# Nanobody mutations at the surface of Imm1

The binder, a nanobody, covers a surface of β-strands and adjoining loops on the immunity protein Imm1 from Variovorax. All structures and outcomes described here are computed, not measured.

Target: MIDVTLNGELRAVASPQALRTALARFDADLPHYELWLCVPDGPSLCMLRSGPDAWLMHLRHPGDPGFTSEGDTARDGVAHYTLSNGQVDEYPLAWCIGLPRCHDAVVHFFASAGGRFDGVAWRES

Starting nanobody: QVQLVESGGGLVQAGDSLRLSCAASGRTFGLRSYGWFRQAPGKERERVASIRGLLGTTDYADSVKGRFTISRDNAKRTLYLQMNTLKPEDTAVYYCAAGWASRLDYWGQGTQVTVSS

Predicted structure:
């Protein structure tokens, strides 16, 4: 079973289709969020979103340095993300990819029980 | 696997100072979340201090504010905890931790700090 946590709150998600519908609603209803998908004792995926900017981090297991999404490497600067614990982090705009591609990666992770989506350019941290 | 190696613990007297170090790896050192945690016998692990983001924003537990300082050296990929005016209640195993966003999911082995009265 994959745990889906939106801003620290566990969400019941029955199918990949339900997840895609939920993501569209999350984007419509929230200005920012931290989304985690976790396979217990296995891989995890985080999507951090702040307005139009979002990026992904994939962990193969606990303690993994991880893989970050690679977007437009010509983008300088950072975006600010409000985390589920209330703190604000800064991350490079160069890591951000479009929201539809973020959704594809999130749904793929869910449907494949932890797979890393090949439609994203990943960089090992 | 991210490597976190603590050092600098030991036995000291109340009022002494001690500096803990944590050697970390990876090209994203300055972008990850880091913290120092401690666990005294019979107690739950508690956050002592954290440092995060490109600006190095810090946060401290109330019990250590004004006495402890977290810092980092990005070139050396090393996290520090300067502990001043140590008290017996600071006695604990101190752990360096790292993670992403709101999660700290990887821990070092810990280093013992014992403060005698």
């Amino acid at each position: 079973m994959i745990d889906v946590t939106l801003n620290g709150e566990l969400r019941a998600v029955a199918s990949p289709q339900a997840l895609r519908t939920a993501l569209a609603r999350f984007d419509a209803d929230l200005p920012h969020y931290e989304l985690w998908l976790c396979v217990p004792d296995g891989p995890s995926l985080c999507m951090l979103r702040s307005g139009p900017d979002a990026w992904l981090m994939h962990l193969r297991h606990p303690g993994d340095p991880g893989f970050t999404s690679e977007g437009d490497t010509a983008r300088d600067g950072v975006a600010h993300y409000t985390l589920s614990n209330g703190q604000v982090d800064e991350y490079p705009l160069a890591w951000c990819i479009g929201l539809p591609r973020c959704h594809d990666a999130v749904v793929h992770f869910f449907a494949s029980a932890g797979g890393r989506f090949d439609g994203v350019a990943w960089r090992e941290s | 696997q991210v490597q976190l190696v603590e050092s600098g613990g030991g036995l000291v007297q109340a009022g002494d100072s001690l500096r803990l170090s944590c050697a970390a790896s990876g090209r994203t050192f300055g972008l990850r979340s880091y913290g120092w945690f401690r666990q005294a016998p019979g107690k739950e692990r508690e956050r002592v201090a954290s440092i995060r983001g490109l600006l190095g924003t810090t946060d401290y537990a109330d019990s250590v504010k004004g006495r402890f300082t977290i810092s980092r050296d990005n070139a050396k990929r090393t996290l520090y905890l300067q502990m001043n005016t140590l008290k017996p209640e600071d006695t604990a195993v101190y752990y360096c931790a790292a993670g992403w966003a709101s999660r700290l999911d990887y821990w070092g082995q810990g280093t013992q700090v014992t403060v005698s009265s």

Numbering is sequential along each chain and follows no antibody scheme. Each mutant is compared with the baseline, the best design so far.

## W to V at position 100

In CDR3, W100 packs against target W55, M57, T68, Y91 and W95 and hydrogen-bonds to the target's P65 backbone. If valine is introduced, the predicted verdict is impaired binding. V100 keeps only M57, probably being too small for this largely hydrophobic patch. A new salt bridge from binder R27 to target E124 does not compensate.

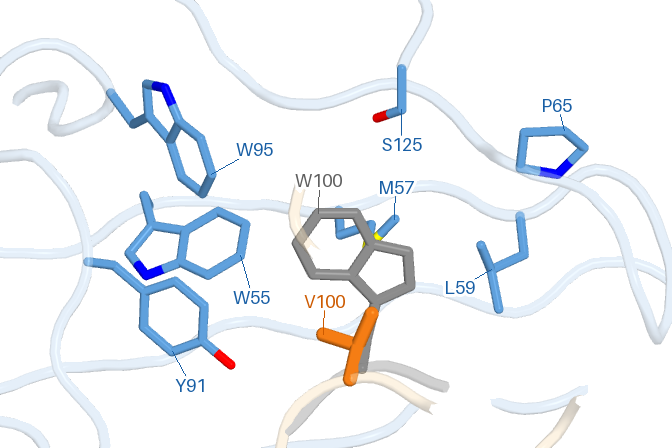
W to V at position 100 (old side chain gray, new orange), with target residues including M57, Y91 and W95 in blue. In every panel, a dashed line is a polar contact in that particular model; only those that persist from model to model count as bonds in the text.

## S to N at position 102

S102 hydrogen-bonds to target E34 and S84 and touches L83. With asparagine, the model predicts greatly impaired binding. No reliable pose emerges, suggesting that the larger amide does not fit this polar site.

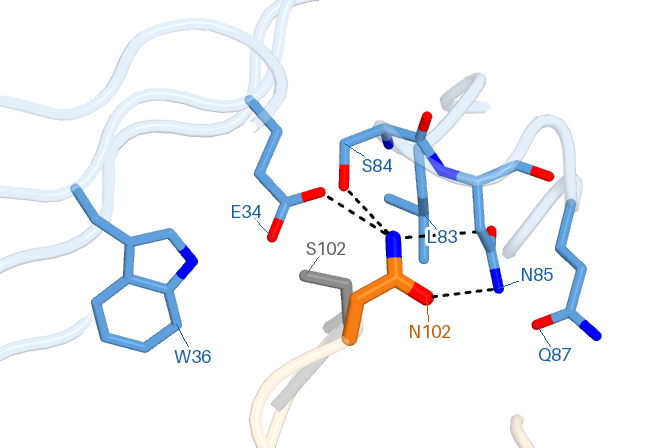
S to N at position 102, with target E34, L83 and S84.

## R to E at position 52

In CDR2, R52 forms a salt bridge with target D89, touches Q87 and hydrogen-bonds to the V88 backbone. With glutamate, predicted engagement is sharply reduced. The pose becomes uncertain, plausibly because the new negative charge repels D89.

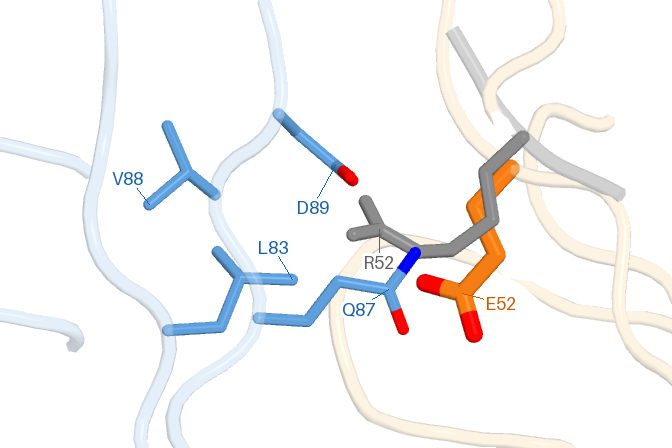
R to E at position 52, with target Q87, V88 and D89.

## S to L at position 102, R to K at position 103

S102 bonds to target E34 and S84, while R103 rests against target W36. If leucine and lysine are introduced, predicted binding is far worse. No dependable pose is found. Leucine is bulky and lacks serine's hydroxyl, a likely cause, although the two mutations cannot be separated.

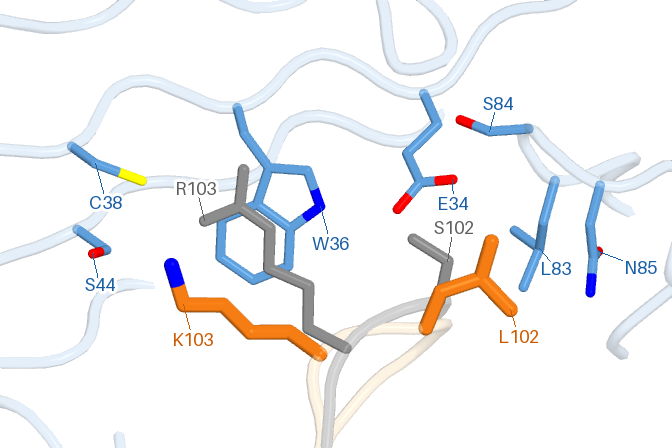
S to L at position 102 and R to K at position 103, with target E34, W36 and S84.

## D to E at position 59

D59 has no consistent contact with the target. The model finds binding essentially unaltered with glutamate, so the baseline stays. The longer side chain reaches target Q87, apparently to little benefit.

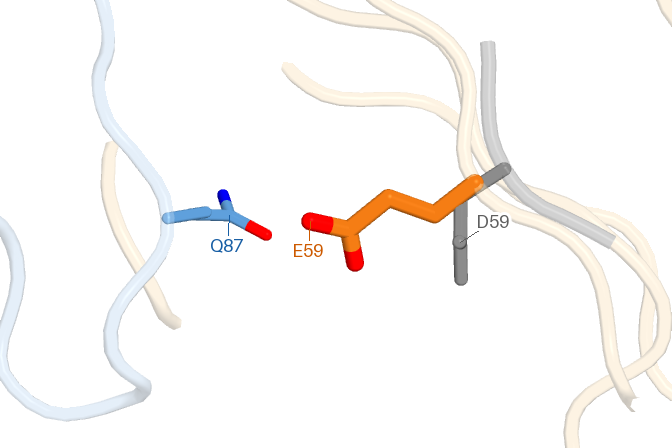
D to E at position 59, with target Q87.

## A to G at position 101

A101 packs against target L48 and L83, and its backbone hydrogen-bonds to target Y91. Glycine reduces predicted engagement. It only grazes the target, probably because removing the methyl group costs packing and loosens the loop.

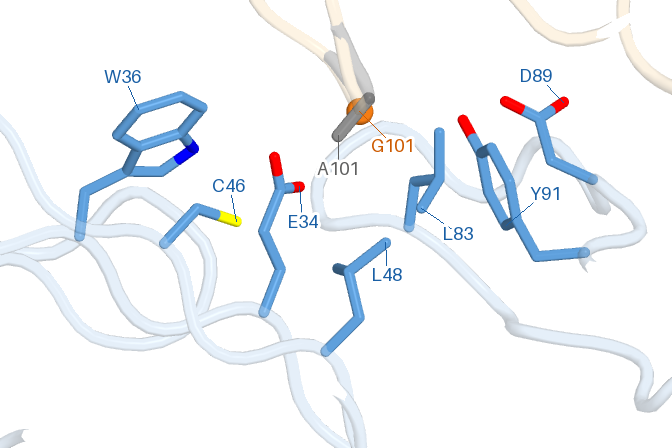
A to G at position 101, with target L48, L83 and Y91.

## R to Y at position 52

R52 still contacts target Q87, V88 and D89. If tyrosine is introduced, predicted binding improves, and this mutant becomes the baseline.

Y52 packs against target L83 and Q87 and hydrogen-bonds to N85. The backbone of binder G53 and L54 now bonds to target D89, and binder R32 to the target's P65 backbone. Binder A101 and S102 release target L83, and S102 loses its bond to S84. Ring packing and the new bonds appear to outweigh these losses and the missing salt bridge.

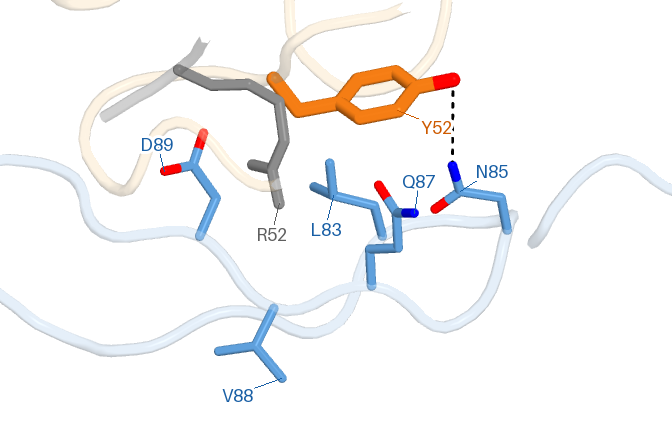
R to Y at position 52, with target L83, N85, Q87 and D89.

## R to L at position 103

In this baseline, R103 lies against target W36 and hydrogen-bonds to S44. With leucine, the model predicts impaired binding. L103 retains W36 but cannot bond to S44, suggesting that hydrophobic contact alone is insufficient.

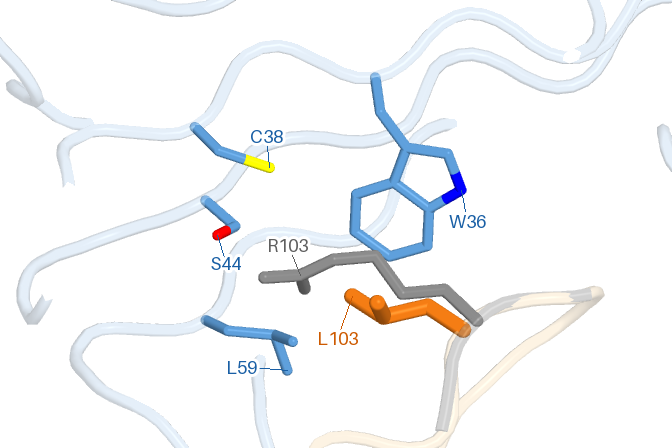
R to L at position 103, with target W36 and S44.

## T to Y at position 28, L to V at position 54

In CDR1, T28 touches target S125. L54 packs against target E90 and bonds through its backbone to D89. With tyrosine and valine, predicted engagement falls.

V54 keeps both contacts, and Y28 adds packing against target W95 and a hydrogen bond to R123. However, binder R27 now lies near target R123. Repulsion between these arginines may explain the loss, but neither mutation is isolated.

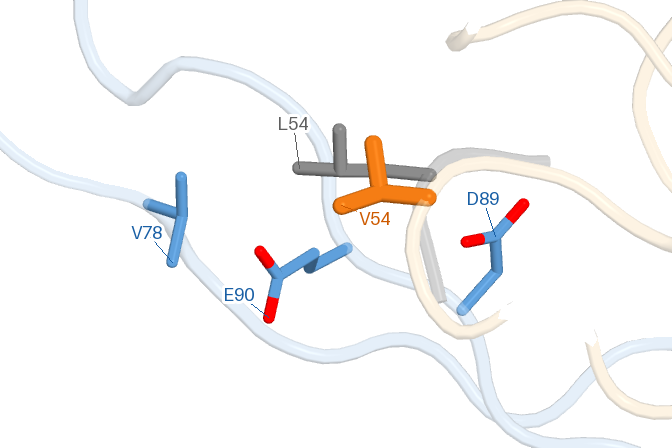
L to V at position 54, with target D89 and E90.

## T to S at position 28, T to G at position 57

T28 contacts target S125, and T57 contacts target Q87. If serine and glycine are introduced, the predicted verdict is improvement, and both carry forward.

Each smaller residue only brushes its former partner. The backbone of binder T58 gains a hydrogen bond to target Q87, and binder R103 reaches target C38, while binder G53 loses its bond to target D89. Glycine may let CDR2 settle against the strand, though either mutation could be responsible.

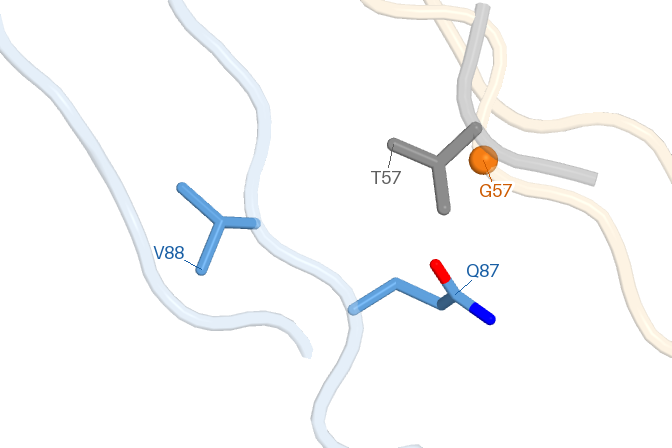
T to G at position 57, with target Q87 and V88.

## Y to S at position 52, G to N at position 53

Y52 contacts target L83, N85 and Q87, whereas G53 only skims target D89. With serine and asparagine, the model predicts much weaker binding.

S52 keeps Q87 and bonds to the target's V88 backbone, and N53 bonds to target D89 and E90. Yet the ring's contacts vanish, as do the backbone bonds from binder L54 and L55 to D89 and from binder V2 to target G63. The new bonds seem a poor exchange.

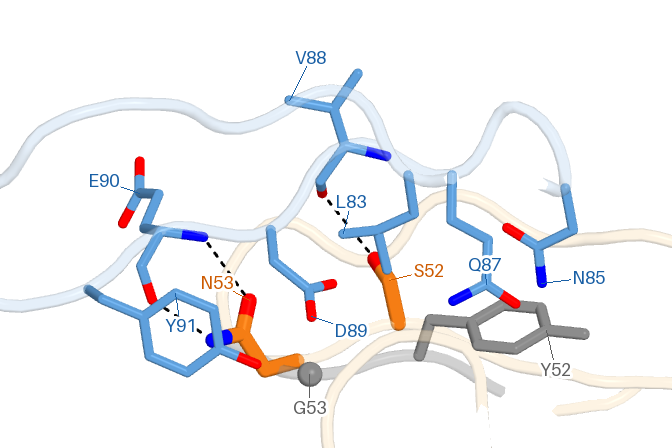
Y to S at position 52 and G to N at position 53, with target L83, N85, Q87 and D89.

## R to T at position 27, L to I at position 55

R27 touches target S125. L55 packs along target V88, D89 and E90, with a backbone bond to D89. With threonine and isoleucine, predicted engagement is comparable to the baseline, which is retained.

T27 bonds to the S125 backbone, and I55 reproduces leucine's contacts, as might be expected of an isomer. Binder W100 loses target W55 and W95 with little apparent net effect.

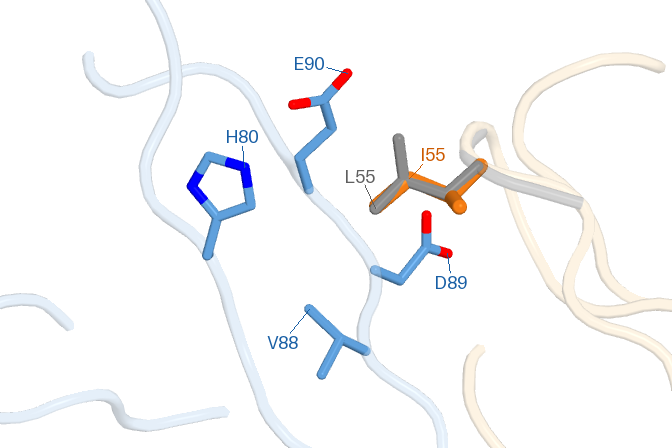
L to I at position 55, with target V88, D89 and E90.

## Y to P at position 52, L to F at position 54

Y52 sits against target L83, N85 and Q87, and L54 against target D89 and E90. If proline and phenylalanine are introduced, predicted binding is severely impaired.

P52 touches only D89. F54 packs against target V78, E90, Y91 and P92 but loses the backbone bond to D89. Despite new hydrogen bonds elsewhere, binder V2 releases target G63. The pose appears to shift, perhaps through loss of the tyrosine, proline's rigidity or phenylalanine's bulk.

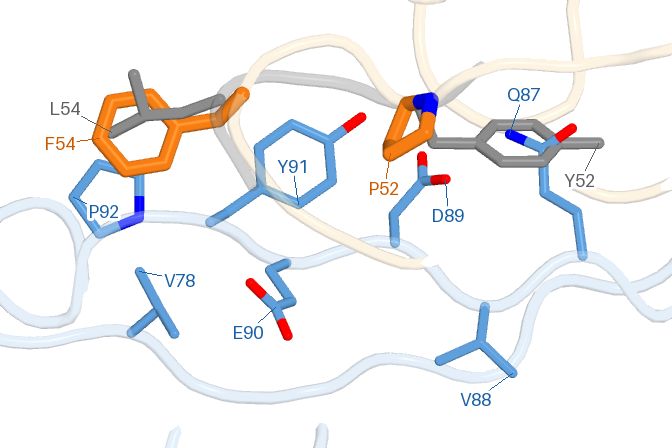
Y to P at position 52 and L to F at position 54, with target V78, Q87, D89 and E90 and the old binder overlaid on the new pose.

## G to R at position 57, R to K at position 103

G57 grazes target Q87, while R103 contacts target W36, C38 and S44. With arginine at 57 and lysine at 103, the model predicts weaker binding.

R57 makes only marginal contact. K103 keeps W36 alone, and binder D105 loses target P62. Lysine may preserve the charge without arginine's reach and flat bonding group, although losing the flexible glycine could also matter.

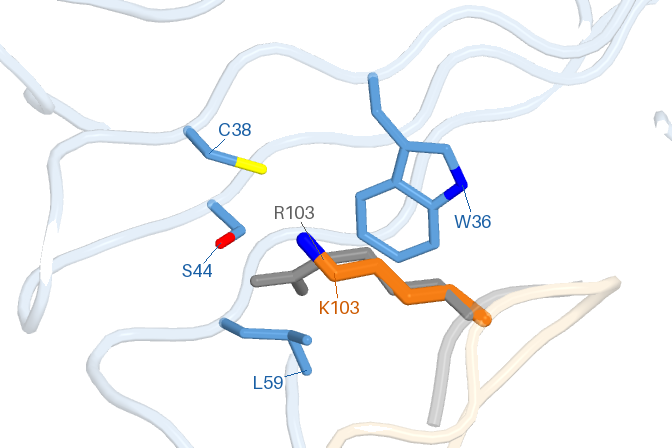
R to K at position 103, with target W36, C38 and S44.

## W to Y at position 100, L to F at position 104

W100 now packs against target W36, W55, M57 and W95, and L104 has no consistent target contact. With tyrosine and phenylalanine, predicted engagement improves, and both are kept.

Y100 packs against target W36, M57, L59 and P65 and hydrogen-bonds to the P65 backbone. Binder Q1 gains a bond to target H61, and binder R27 to the target's S125 backbone. Tyrosine may suit this patch by combining a ring with a hydroxyl. F104 has no lasting target contact but could shape CDR3, so neither mutation earns sole credit.

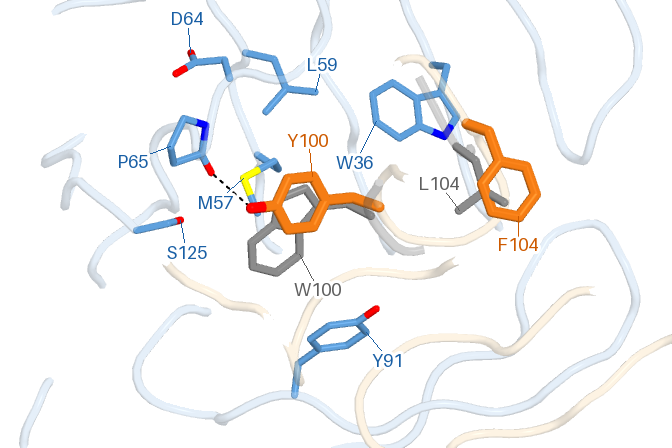
W to Y at position 100 and L to F at position 104, with target W36, M57, L59 and P65.

## The final design

This last mutant is the best overall, with a confidently modelled interface and far better predicted binding than the start. It carries S28, Y52, G57, Y100 and F104.

Final nanobody: QVQLVESGGGLVQAGDSLRLSCAASGRSFGLRSYGWFRQAPGKERERVASIYGLLGGTDYADSVKGRFTISRDNAKRTLYLQMNTLKPEDTAVYYCAAGYASRFDYWGQGTQVTVSS

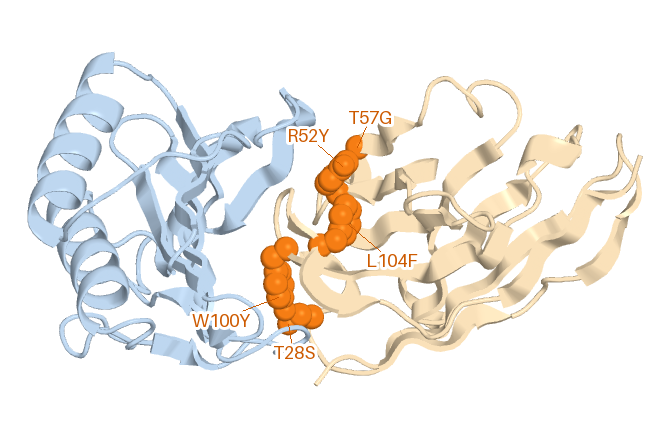
The final complex, with the target in pale blue, the binder in pale orange and side chains that differ from the start as orange spheres.

## What Imm1 wants from a binder

In CDR3, the predictions favor an aromatic residue at position 100 near target M57, alanine over glycine at 101, and a small serine at 102 bonding to target E34. Arginine at 103 best spans target W36, C38 and S44.

In CDR2, they favor tyrosine at 52 against target L83, N85 and Q87, with backbone bonds from binder 54 and 55 to target D89 and from binder 58 to target Q87. Small residues at 28 and 57 are favored as a pair, while the mutations at 27, 55 and 59 appear tolerated.

The predictions argue against a small aliphatic residue at 100, added bulk at 102, leucine or lysine at 103, and negative charge at 52. Serine and proline at 52 also fare poorly, though each appears only alongside another mutation. Additional contacts alone do not ensure better predicted binding, especially when established ones are displaced.